The target was a minor capsid protein from Staphylococcaceae.

Target sequence: MIEDNLRLILIDNIDADMTWSVNHSTLKDDSVTVYNSGGDKPSSYEGVFESPQYQVIVKSSNYDKATDIANKIYHLLHKFSNERITVDYDTVQVDYKIYLITALHTPLLLGVNNDDVMEYSLNFKAEILKLSERLK

Starting nanobody, numbered sequentially along the chain: QVQLVESGGGLVQAGGSLRLSCAASGYTSGITAMGWYRQAPGKERELVAGIFISSGNAYYADSVKGRFTISRDNAKNTVYLQMNSLKPEDTAVYYCAATVTVGRITVYWGQGTQVTVSS

Predicted structure:
């Protein structure tokens, strides 16, 4: 999944003691989760240009930590460009090129929940090309 | 619904040039990318070049880099493929495609235009 590669990019570039996950609700505190928020399955046609959307949710009861990490993610991904990635599926490997990731807004404070955990939402649009696929 | 109309195909000698056009109509506000594919007889359809409408970022297949240029006129909802230094291997039906991303990814296809490169 492409969002798993986005998670790995974040982990590799942001030094923070957080749990990093994809596409499911995880821990209530000190967590970052990447969701595919852009809708349905990509087209099956090889070489199709896609513009998926992703949401990143940052949670921490340490308010300065939540804000710092949200801003670091924003600055890392906004205008992130020209990256080739390989995604492993069960029976195939698929190569993609990420042309550009653009933030749809600056980090959005959702508030502090009943457990005193601060939450930020970040939303991105990506320009992605499926380059090729290979049987394993 | 998006309709795509290709034009500019034809017969040209090797080393020559052609310019293809693809005009989009209908629900054009949802188009996020446009591109050109080609299919030679007995071969699979392959991506030649594509462009993202918002950024202008372009892709070229290795076989056409340096020879083909994709461009767009967003006011006319039209993309162009300038094909220079044409080779017999470029002979194919060229199809325009448009990607619409509104909740779903949908690809619309043109009818195709023939390009024939003679030696």
């Amino acid at each position: 999944m492409i969002e798993d590669n986005l998670r790995l990019i974040l982990i590799d570039n942001i030094d923070a003691d957080m749990t990093w996950s994809v596409n499911h609700s995880t821990l209530k505190d000190d967590s970052v989760t990447v969701y595919n928020s852009g809708g349905d399955k990509p087209s099956s046609y090889e070489g199709v240009f896609e513009s998926p959307q992703y949401q990143v949710i940052v949670k921490s009861s340490n308010y300065d930590k939540a804000t710092d990490i949200a801003n670091k993610i924003y600055h890392l991904l906004h205008k992130f460009s020209n990256e080739r990635i390989t995604v492993d599926y069960d029976t195939v490997q698929v190569d993609y090129k990420i042309y550009l990731i653009t933030a749809l807004h600056t980090p959005l404070l959702l508030g502090v929940n009943n457990d005193d955990v601060m939450e930020y939402s970040l939303n991105f649009k990506a320009e992605i090309l499926k380059l090729s696929e290979r049987l394993k | 619904q998006v309709q795509l109309v290709e034009s500019g195909g034809g017969l040209v000698q090797a080393g020559g040039s052609l310019r293809l056009s693809c005009a989009a109509s209908g629900y054009t506000s949802g188009i996020t990318a446009m591109g050109w594919y080609r299919q030679a007889p007995g071969k699979e359809r392959e991506l030649v070049a594509g462009i993202f409408i918002s950024s202008g970022n372009a892709y070229y297949a290795d076989s056409v880099k340096g020879r083909f240029t994709i461009s767009r006129d967003n006011a006319k909802n039209t993309v162009y493929l300038q094909m220079n230094s044409l080779k017999p291997e470029d002979t194919a039906v060229y199809y325009c495609a448009a990607t619409v991303t509104v909740g779903r990814i949908t690809v619309y296809w043109g009818q195709g235009t023939q390009v024939t490169v003679s030696s």

All structures were computed and all effects came from comparing predicted interfaces, so nothing here was measured.

The first variant, V to I at position 107 in the binder's CDR3, appeared highly beneficial to predicted binding. The starting design could not be placed reliably on the target, whereas this variant docked with I107 against the target's V48. The extra methylene probably improved a small hydrophobic contact enough to favor one orientation. This became the running best.

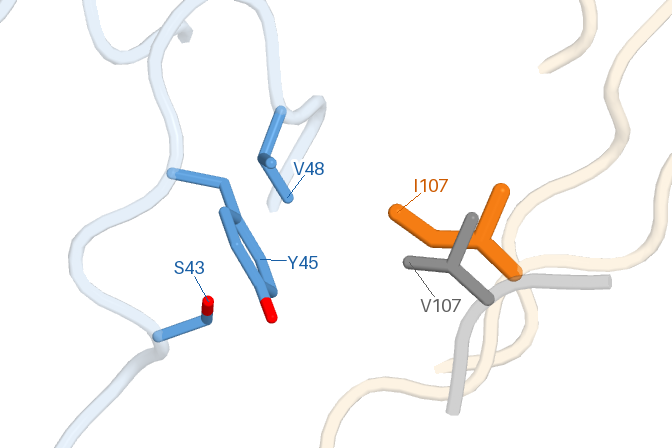
V to I at binder position 107, with the old side chain in gray, the new one in orange, and target residues S43, Y45 and V48 in blue. The close-ups each come from a single predicted structure, whose polar contacts are dashed; only those that persist from model to model count as bonds in the text.

According to the prediction, the variant with N to I at position 57 and I to T at position 105 bound better than the running best. In CDR2, N57 had lain against the target's Y99 and hydrogen-bonded to its E127; isoleucine gave up that bond but reached both Y99 and L100, a suitably hydrophobic patch. In CDR3, T105 kept the contact with the target's E50 and let go of V48. Hydrogen bonds also formed from binder S54 to target K125, and from binder T99 and T101 to the target backbone at F49 and S51. Neither mutation could be credited alone, and both were carried forward.

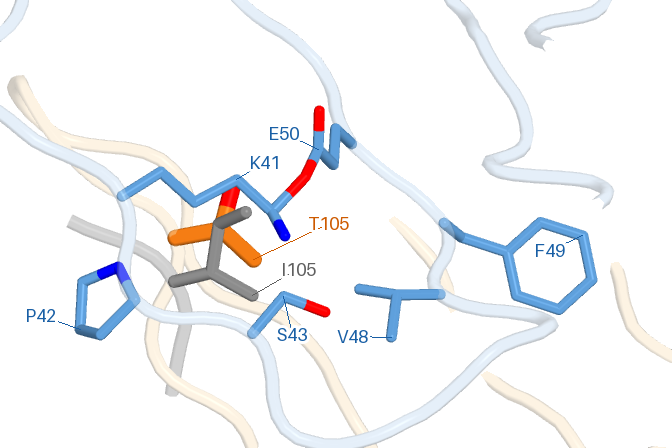
I to T at binder position 105, with target residues K41, P42, S43, V48, F49 and E50.

Against the target, G to Q at position 50 with G to N at position 103 made for an essentially unchanged binder in the prediction. Binder G50 had only grazed the target's F49, while glutamine packed against V48 and F49 and hydrogen-bonded to the backbone of G47 and F49. N103 traded a backbone hydrogen bond with target G39 for contact with G38. Binder T105 and I107 reached the target's Y45, and T105 bonded to its E50, but the framework's Y37 lost its bond to target G47, and binder L47 came off G47 and F49. Gains and losses seemed to cancel, and the running best stayed.

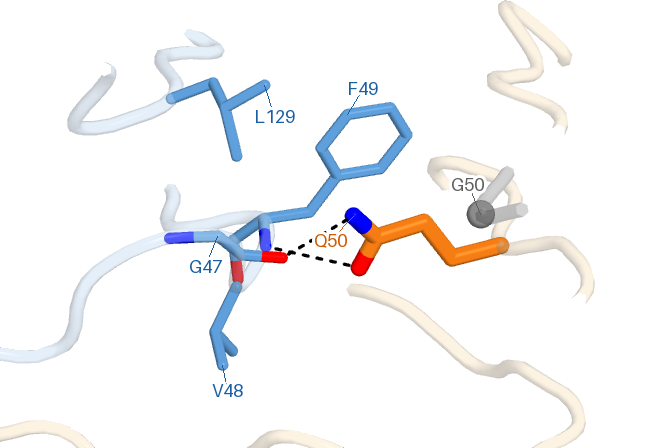
G to Q at binder position 50, with target residues G47, V48, F49 and L129.

The binder was next given M to V at position 34 and T to S at position 99, and the predicted outcome was an improvement. Position 34, in CDR1, made no persistent target contact with either side chain. Serine kept threonine's hydrogen bond to the backbone of target F49, so the methyl group was unnecessary for that bond. Binder G103 actually lost its bond to target G39, and the contacts did not explain the gain. This pair joined the running best.

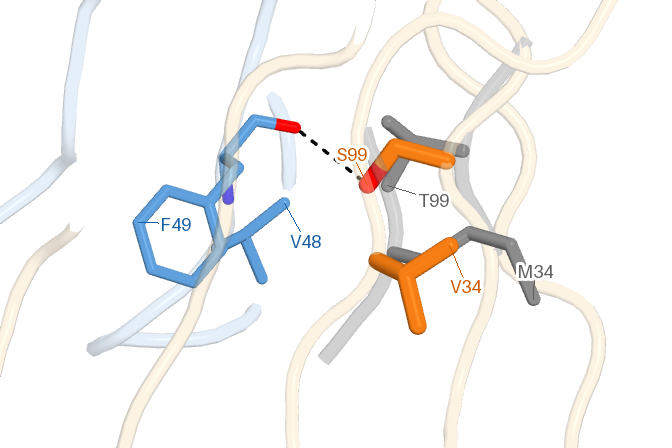
T to S at binder position 99 and M to V at position 34, with target residues V48 and F49.

In the computational screen, A to G at position 33, I to F at position 57, Y to R at position 59 and I to Y at position 107 were together predicted to weaken binding greatly. No reliable pose remained. All had been packing residues: A33 on the target's F49, I57 on Y99 and L100, Y59 on F49, Y99 and L129, and I107 on V48. Removing a methyl, adding bulky rings or placing a charge on this hydrophobic surface could each have done harm, and the variant was discarded.

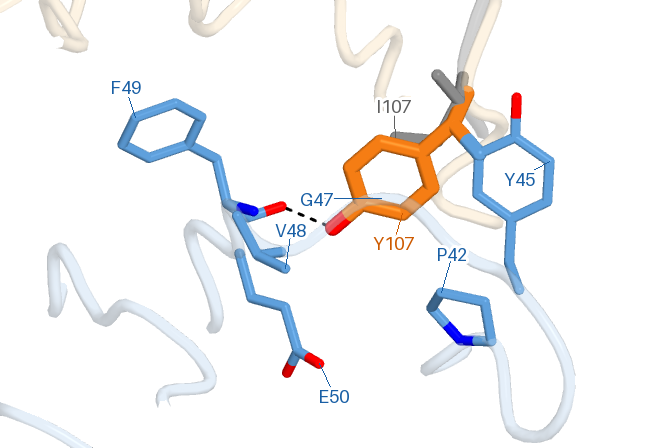
I to Y at binder position 107, with target residues P42, Y45, G47, V48, F49 and E50.

A to K at position 33 with Y to F at position 59 appeared severely detrimental to predicted binding. Both original residues had rested on the target's F49, and the variant no longer docked convincingly. Phenylalanine removed only a hydroxyl, while lysine put a long, charged chain where a methyl had fitted. That made lysine the likelier culprit, although this pair could not establish it.

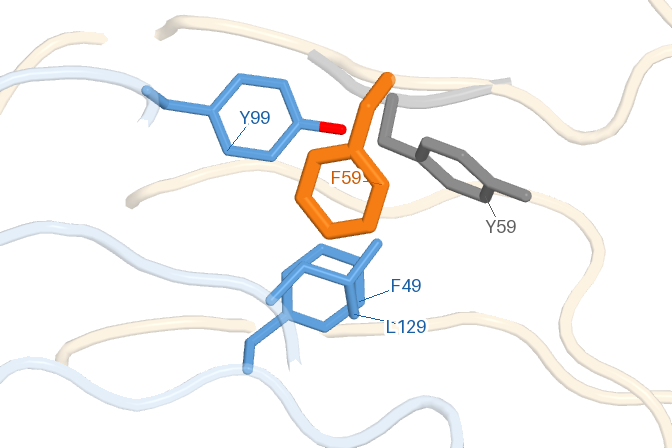
Y to F at binder position 59, with the variant laid onto the earlier design's pose and target residues F49, Y99 and L129 drawn.

According to the prediction, a variant combining S to F at position 29, T to V at position 32, A to T at position 58 and R to N at position 104 bound better than the running best. Position 29 still had no stable target contact, V32 sat against the target's S51 as threonine had, and T58 just brushed its Y99. N104 lightly touched the target's G39, D40 and K41, much as arginine had skimmed D40 and K41. Such small shifts offered no clear explanation, but all four mutations were carried forward.

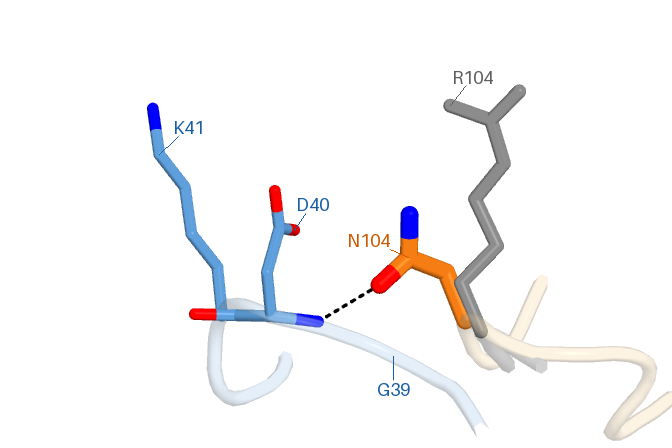
R to N at binder position 104, with target residues G39, D40 and K41.

Against the target, G to R at position 103 made for a binder with about the same predicted strength. The backbone hydrogen bond to target G39, present again in the running best, survived, and arginine added contact with G38. Because that bond used main-chain atoms, the side chain probably mattered little. The running best retained glycine.

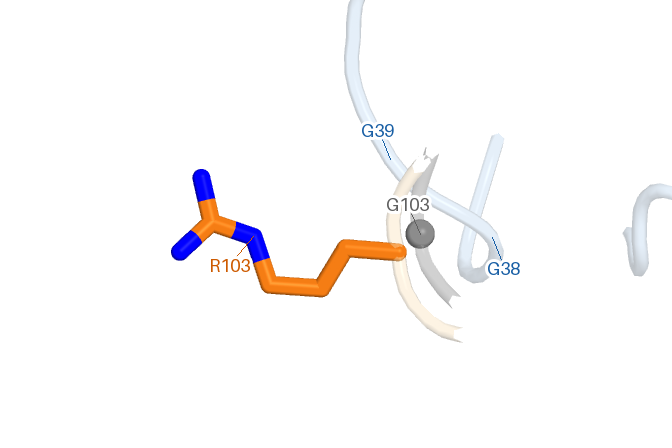
G to R at binder position 103, with target residues G38 and G39.

Another variant introduced A to I at position 33 and T to Q at position 58, and the predicted outcome was a steep decline. The binder had no dependable placement. T58 had been marginal to the target's Y99, whereas A33 had sat directly on F49, so crowding by the branched isoleucine seemed the more plausible cause. Neither mutation was kept.

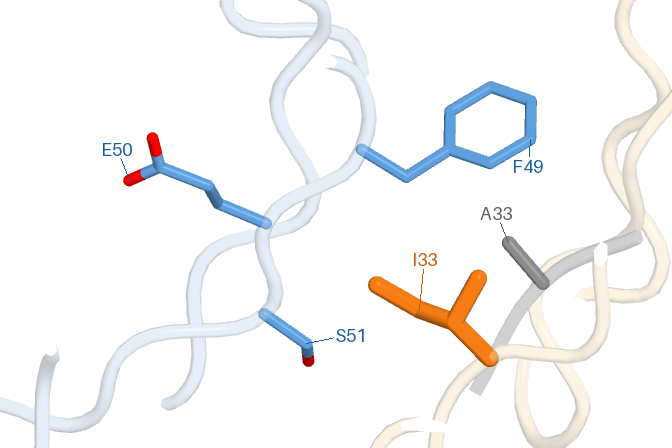
A to I at binder position 33, with target residues F49, E50 and S51.

In the screen, I to N at position 57 with S to T at position 99, both returns to starting residues, was predicted to weaken binding sharply. N57 recovered its hydrogen bond to target E127 but gave up the packing on Y99 and L100. Binder T99 kept the bond to the F49 backbone and also pressed against that residue. Binder Y59 gained contact with target Y99, while T101 lost both its bond and its packing at target S51. The result suggested that hydrophobic contact at 57 was worth more than the polar bond, though position 99 may have contributed. The running best stood.

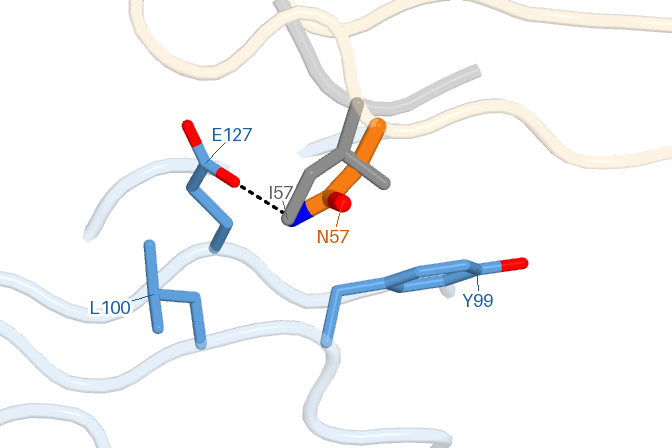
I to N at binder position 57, with target residues Y99, L100 and E127.

A to I at position 33 with I to L at position 57 appeared strongly detrimental to modelled binding. No credible complex emerged. Leucine preserved the size and hydrophobicity of the residue that had met the target's Y99 and L100, though not its shape. Suspicion again fell on isoleucine at 33, beside target F49, but it had not been tested alone.

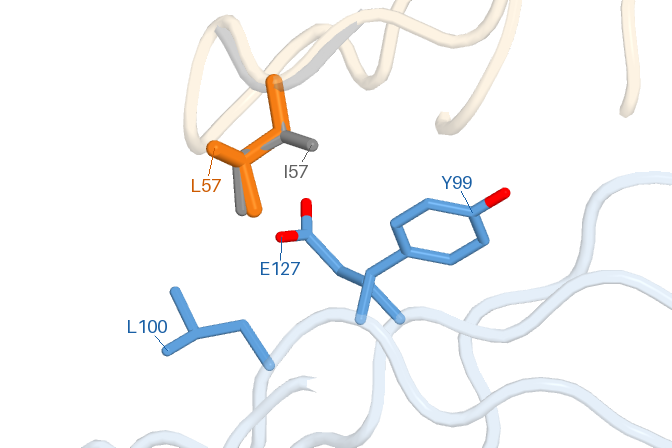
I to L at binder position 57, with the variant laid onto the earlier design's pose and target residues Y99, L100 and E127 drawn.

According to the prediction, the variant with only A to T at position 33 bound worse than the running best. Threonine kept the packing on target F49, added contact with E50 and hydrogen-bonded to the F49 backbone. Yet binder Y37 lost its bond to target G47, and binder L47 separated from G47 and L129. Even this modest enlargement apparently eased the framework away from the target, costing more than the local contacts returned.

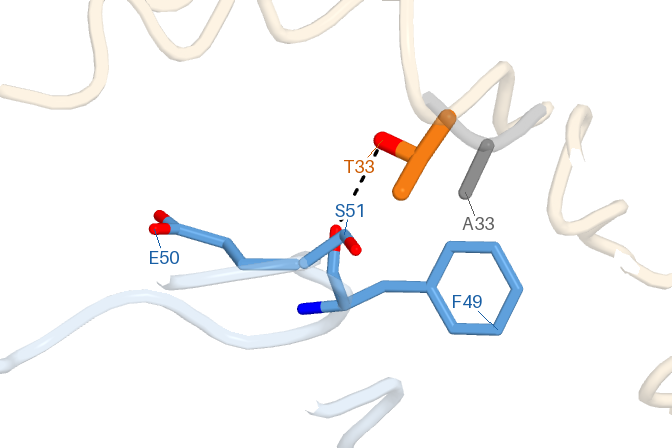
A to T at binder position 33, with target residues F49, E50 and S51.

Against the target, A to K at position 33 alone made for a much worse predicted binder. The nanobody moved to a different pose, in which K33 formed a salt bridge with the target's D15 and hydrogen bonds to the backbone of I11, D12 and I14. Lysine presumably could not fit beside F49, and these polar contacts elsewhere were a poor replacement. It was therefore enough by itself to produce a loss like that seen when it accompanied F59, and alanine stayed.

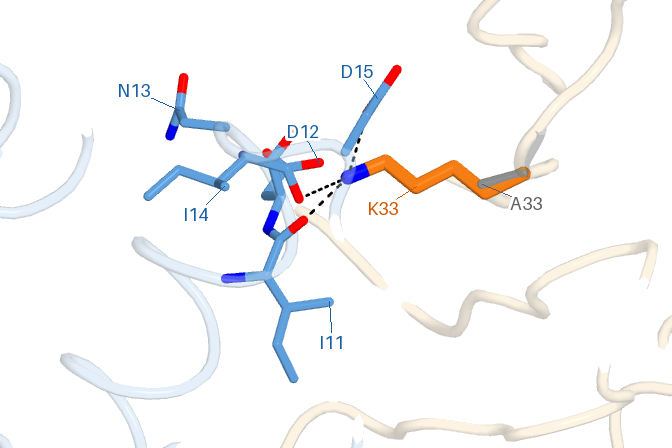
A to K at binder position 33, with the old binder laid onto the new pose and target residues I11, D12, N13, I14 and D15 drawn.

The binder then received F to G at position 52 and G to L at position 103, and the predicted outcome was a large decline. Docking became uncertain. The ring of F52 had spanned the target's F49, Y99, E127 and I128, and glycine left nothing to fill that space. Since position 103 had accepted arginine, the missing ring was the likelier cause, though leucine was not cleared.

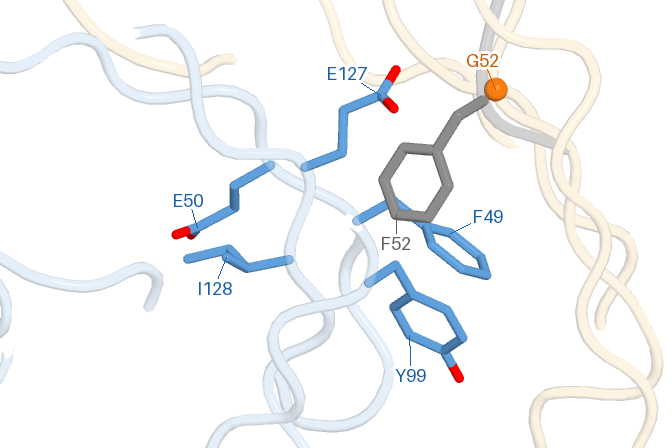
F to G at binder position 52, with the variant laid onto the earlier design's pose and target residues F49, E50, Y99, E127 and I128 drawn.

In the screen, S to G at position 54, S to A at position 55, N to R at position 104 and T to I at position 105 were jointly predicted to weaken binding drastically. The variant had no settled pose. It lacked the CDR2 hydroxyls through which S54 had bonded to target K125 and S55 to E127. R104 and I105 had both occurred in earlier designs that docked, which pointed toward the serines without isolating them.

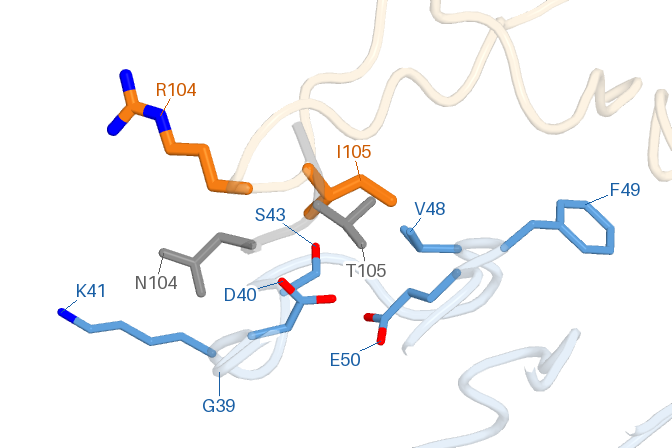
T to I at binder position 105 and N to R at position 104, with target residues G39, D40, K41, S43, V48, F49 and E50.

G to F at position 50, S to K at position 55, N to Y at position 104 and T to H at position 105 together appeared very detrimental to predicted binding. Again no pose could be trusted. Every mutation added bulk, respectively near the target's F49, E127, G39 to K41 loop and E50. Lysine might in principle have paired with E127, but any such benefit failed to rescue the combination, and blame could not be apportioned.

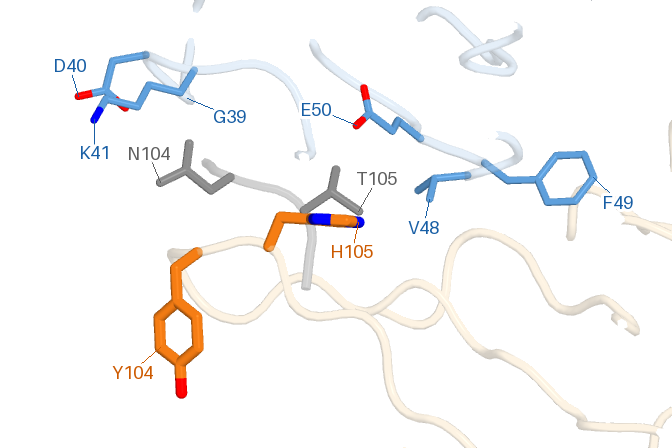
T to H at binder position 105 and N to Y at position 104, with the variant laid onto the earlier design's pose and target residues G39, D40, K41, V48, F49 and E50 drawn.

According to the prediction, the variant with just G to L at position 50 bound far worse than the running best. Glycine had scarcely met the target's F49, yet adding leucine left no convincing complex. Size alone was an unlikely explanation, since glutamine had been accommodated in an earlier paired variant. Its slender, polar side chain could hydrogen-bond to the target backbone, whereas branched, nonpolar leucine could not.

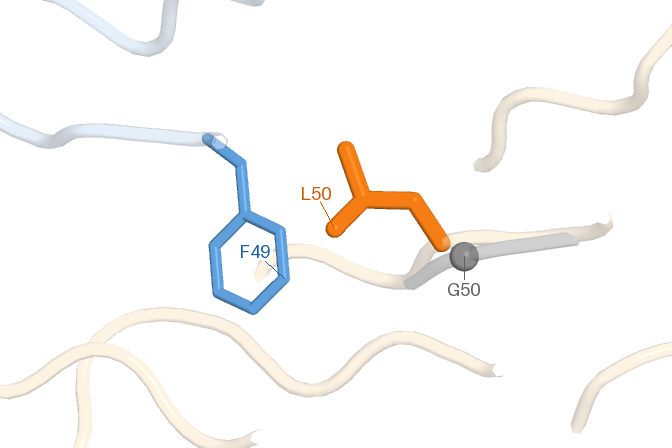
G to L at binder position 50, with target residue F49.

Against the target, F to R at position 52 with T to G at position 105 made for a far worse binder in the prediction. The binder lacked a well-defined placement. A flexible, charged chain had replaced the ring lying among the target's F49, Y99, E127 and I128, and glycine removed the side chain that had touched target E50. Either could have mattered, but both variants lacking F52 had now lost the pose.

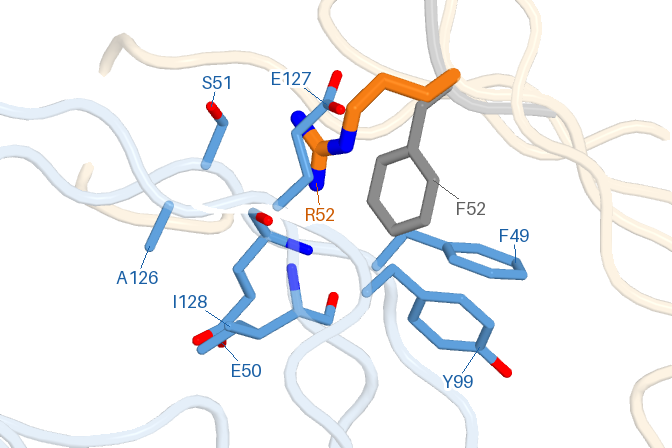
F to R at binder position 52, with the variant laid onto the earlier design's pose and target residues F49, E50, S51, Y99, A126, E127 and I128 drawn.

The overall best was thus the seventh variant, carrying F29, V32, V34, I57, T58, S99, N104, T105 and I107. It had a confidently modelled interface and was predicted to bind far better than the start.

Final sequence: QVQLVESGGGLVQAGGSLRLSCAASGYTFGIVAVGWYRQAPGKERELVAGIFISSGITYYADSVKGRFTISRDNAKNTVYLQMNSLKPEDTAVYYCAASVTVGNTTIYWGQGTQVTVSS

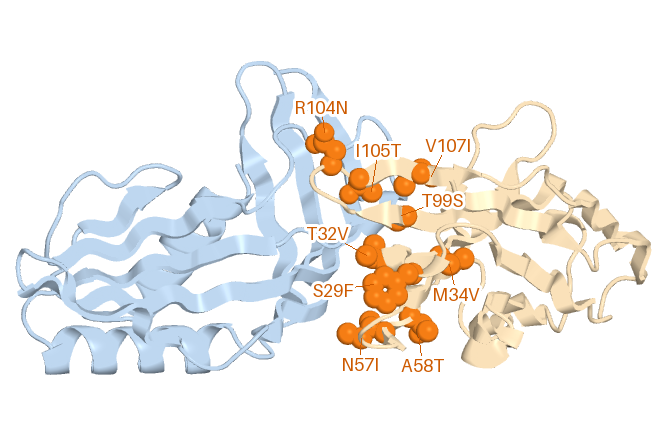
The whole final complex, with the target in pale blue, the binder in pale orange and side chains that differ from the start as orange spheres.

The predictions favored a binder fitted closely around the target's F49 and the neighboring V48, Y99, L100 and L129. Binder A33, L47, F52 and Y59 surrounded F49, with I57 on Y99 and L100 and I107 on V48. Alanine at 33 and isoleucine at 107 had direct support from single mutations, while the case for aromatic rings at 52 and 59 and isoleucine at 57 rested on contacts and combined variants.

Around this hydrophobic center, the favored binder placed hydroxyl-bearing residues: Y37, S99 and T101 for the target backbone at G47, F49 and S51, and S54 and S55 for K125 and E127. Binder V32 and T105 supplied compact packing on the target's S51 and E50, and position 103 contributed through its backbone, accepting glycine or arginine.

The predictions argued against enlarging A33 or putting leucine at 50 and, less directly, against removing the F52 ring or the CDR2 serines. Extra local contacts brought no predicted benefit when they came at the expense of the framework's hold, through Y37 and L47, on the target's G47.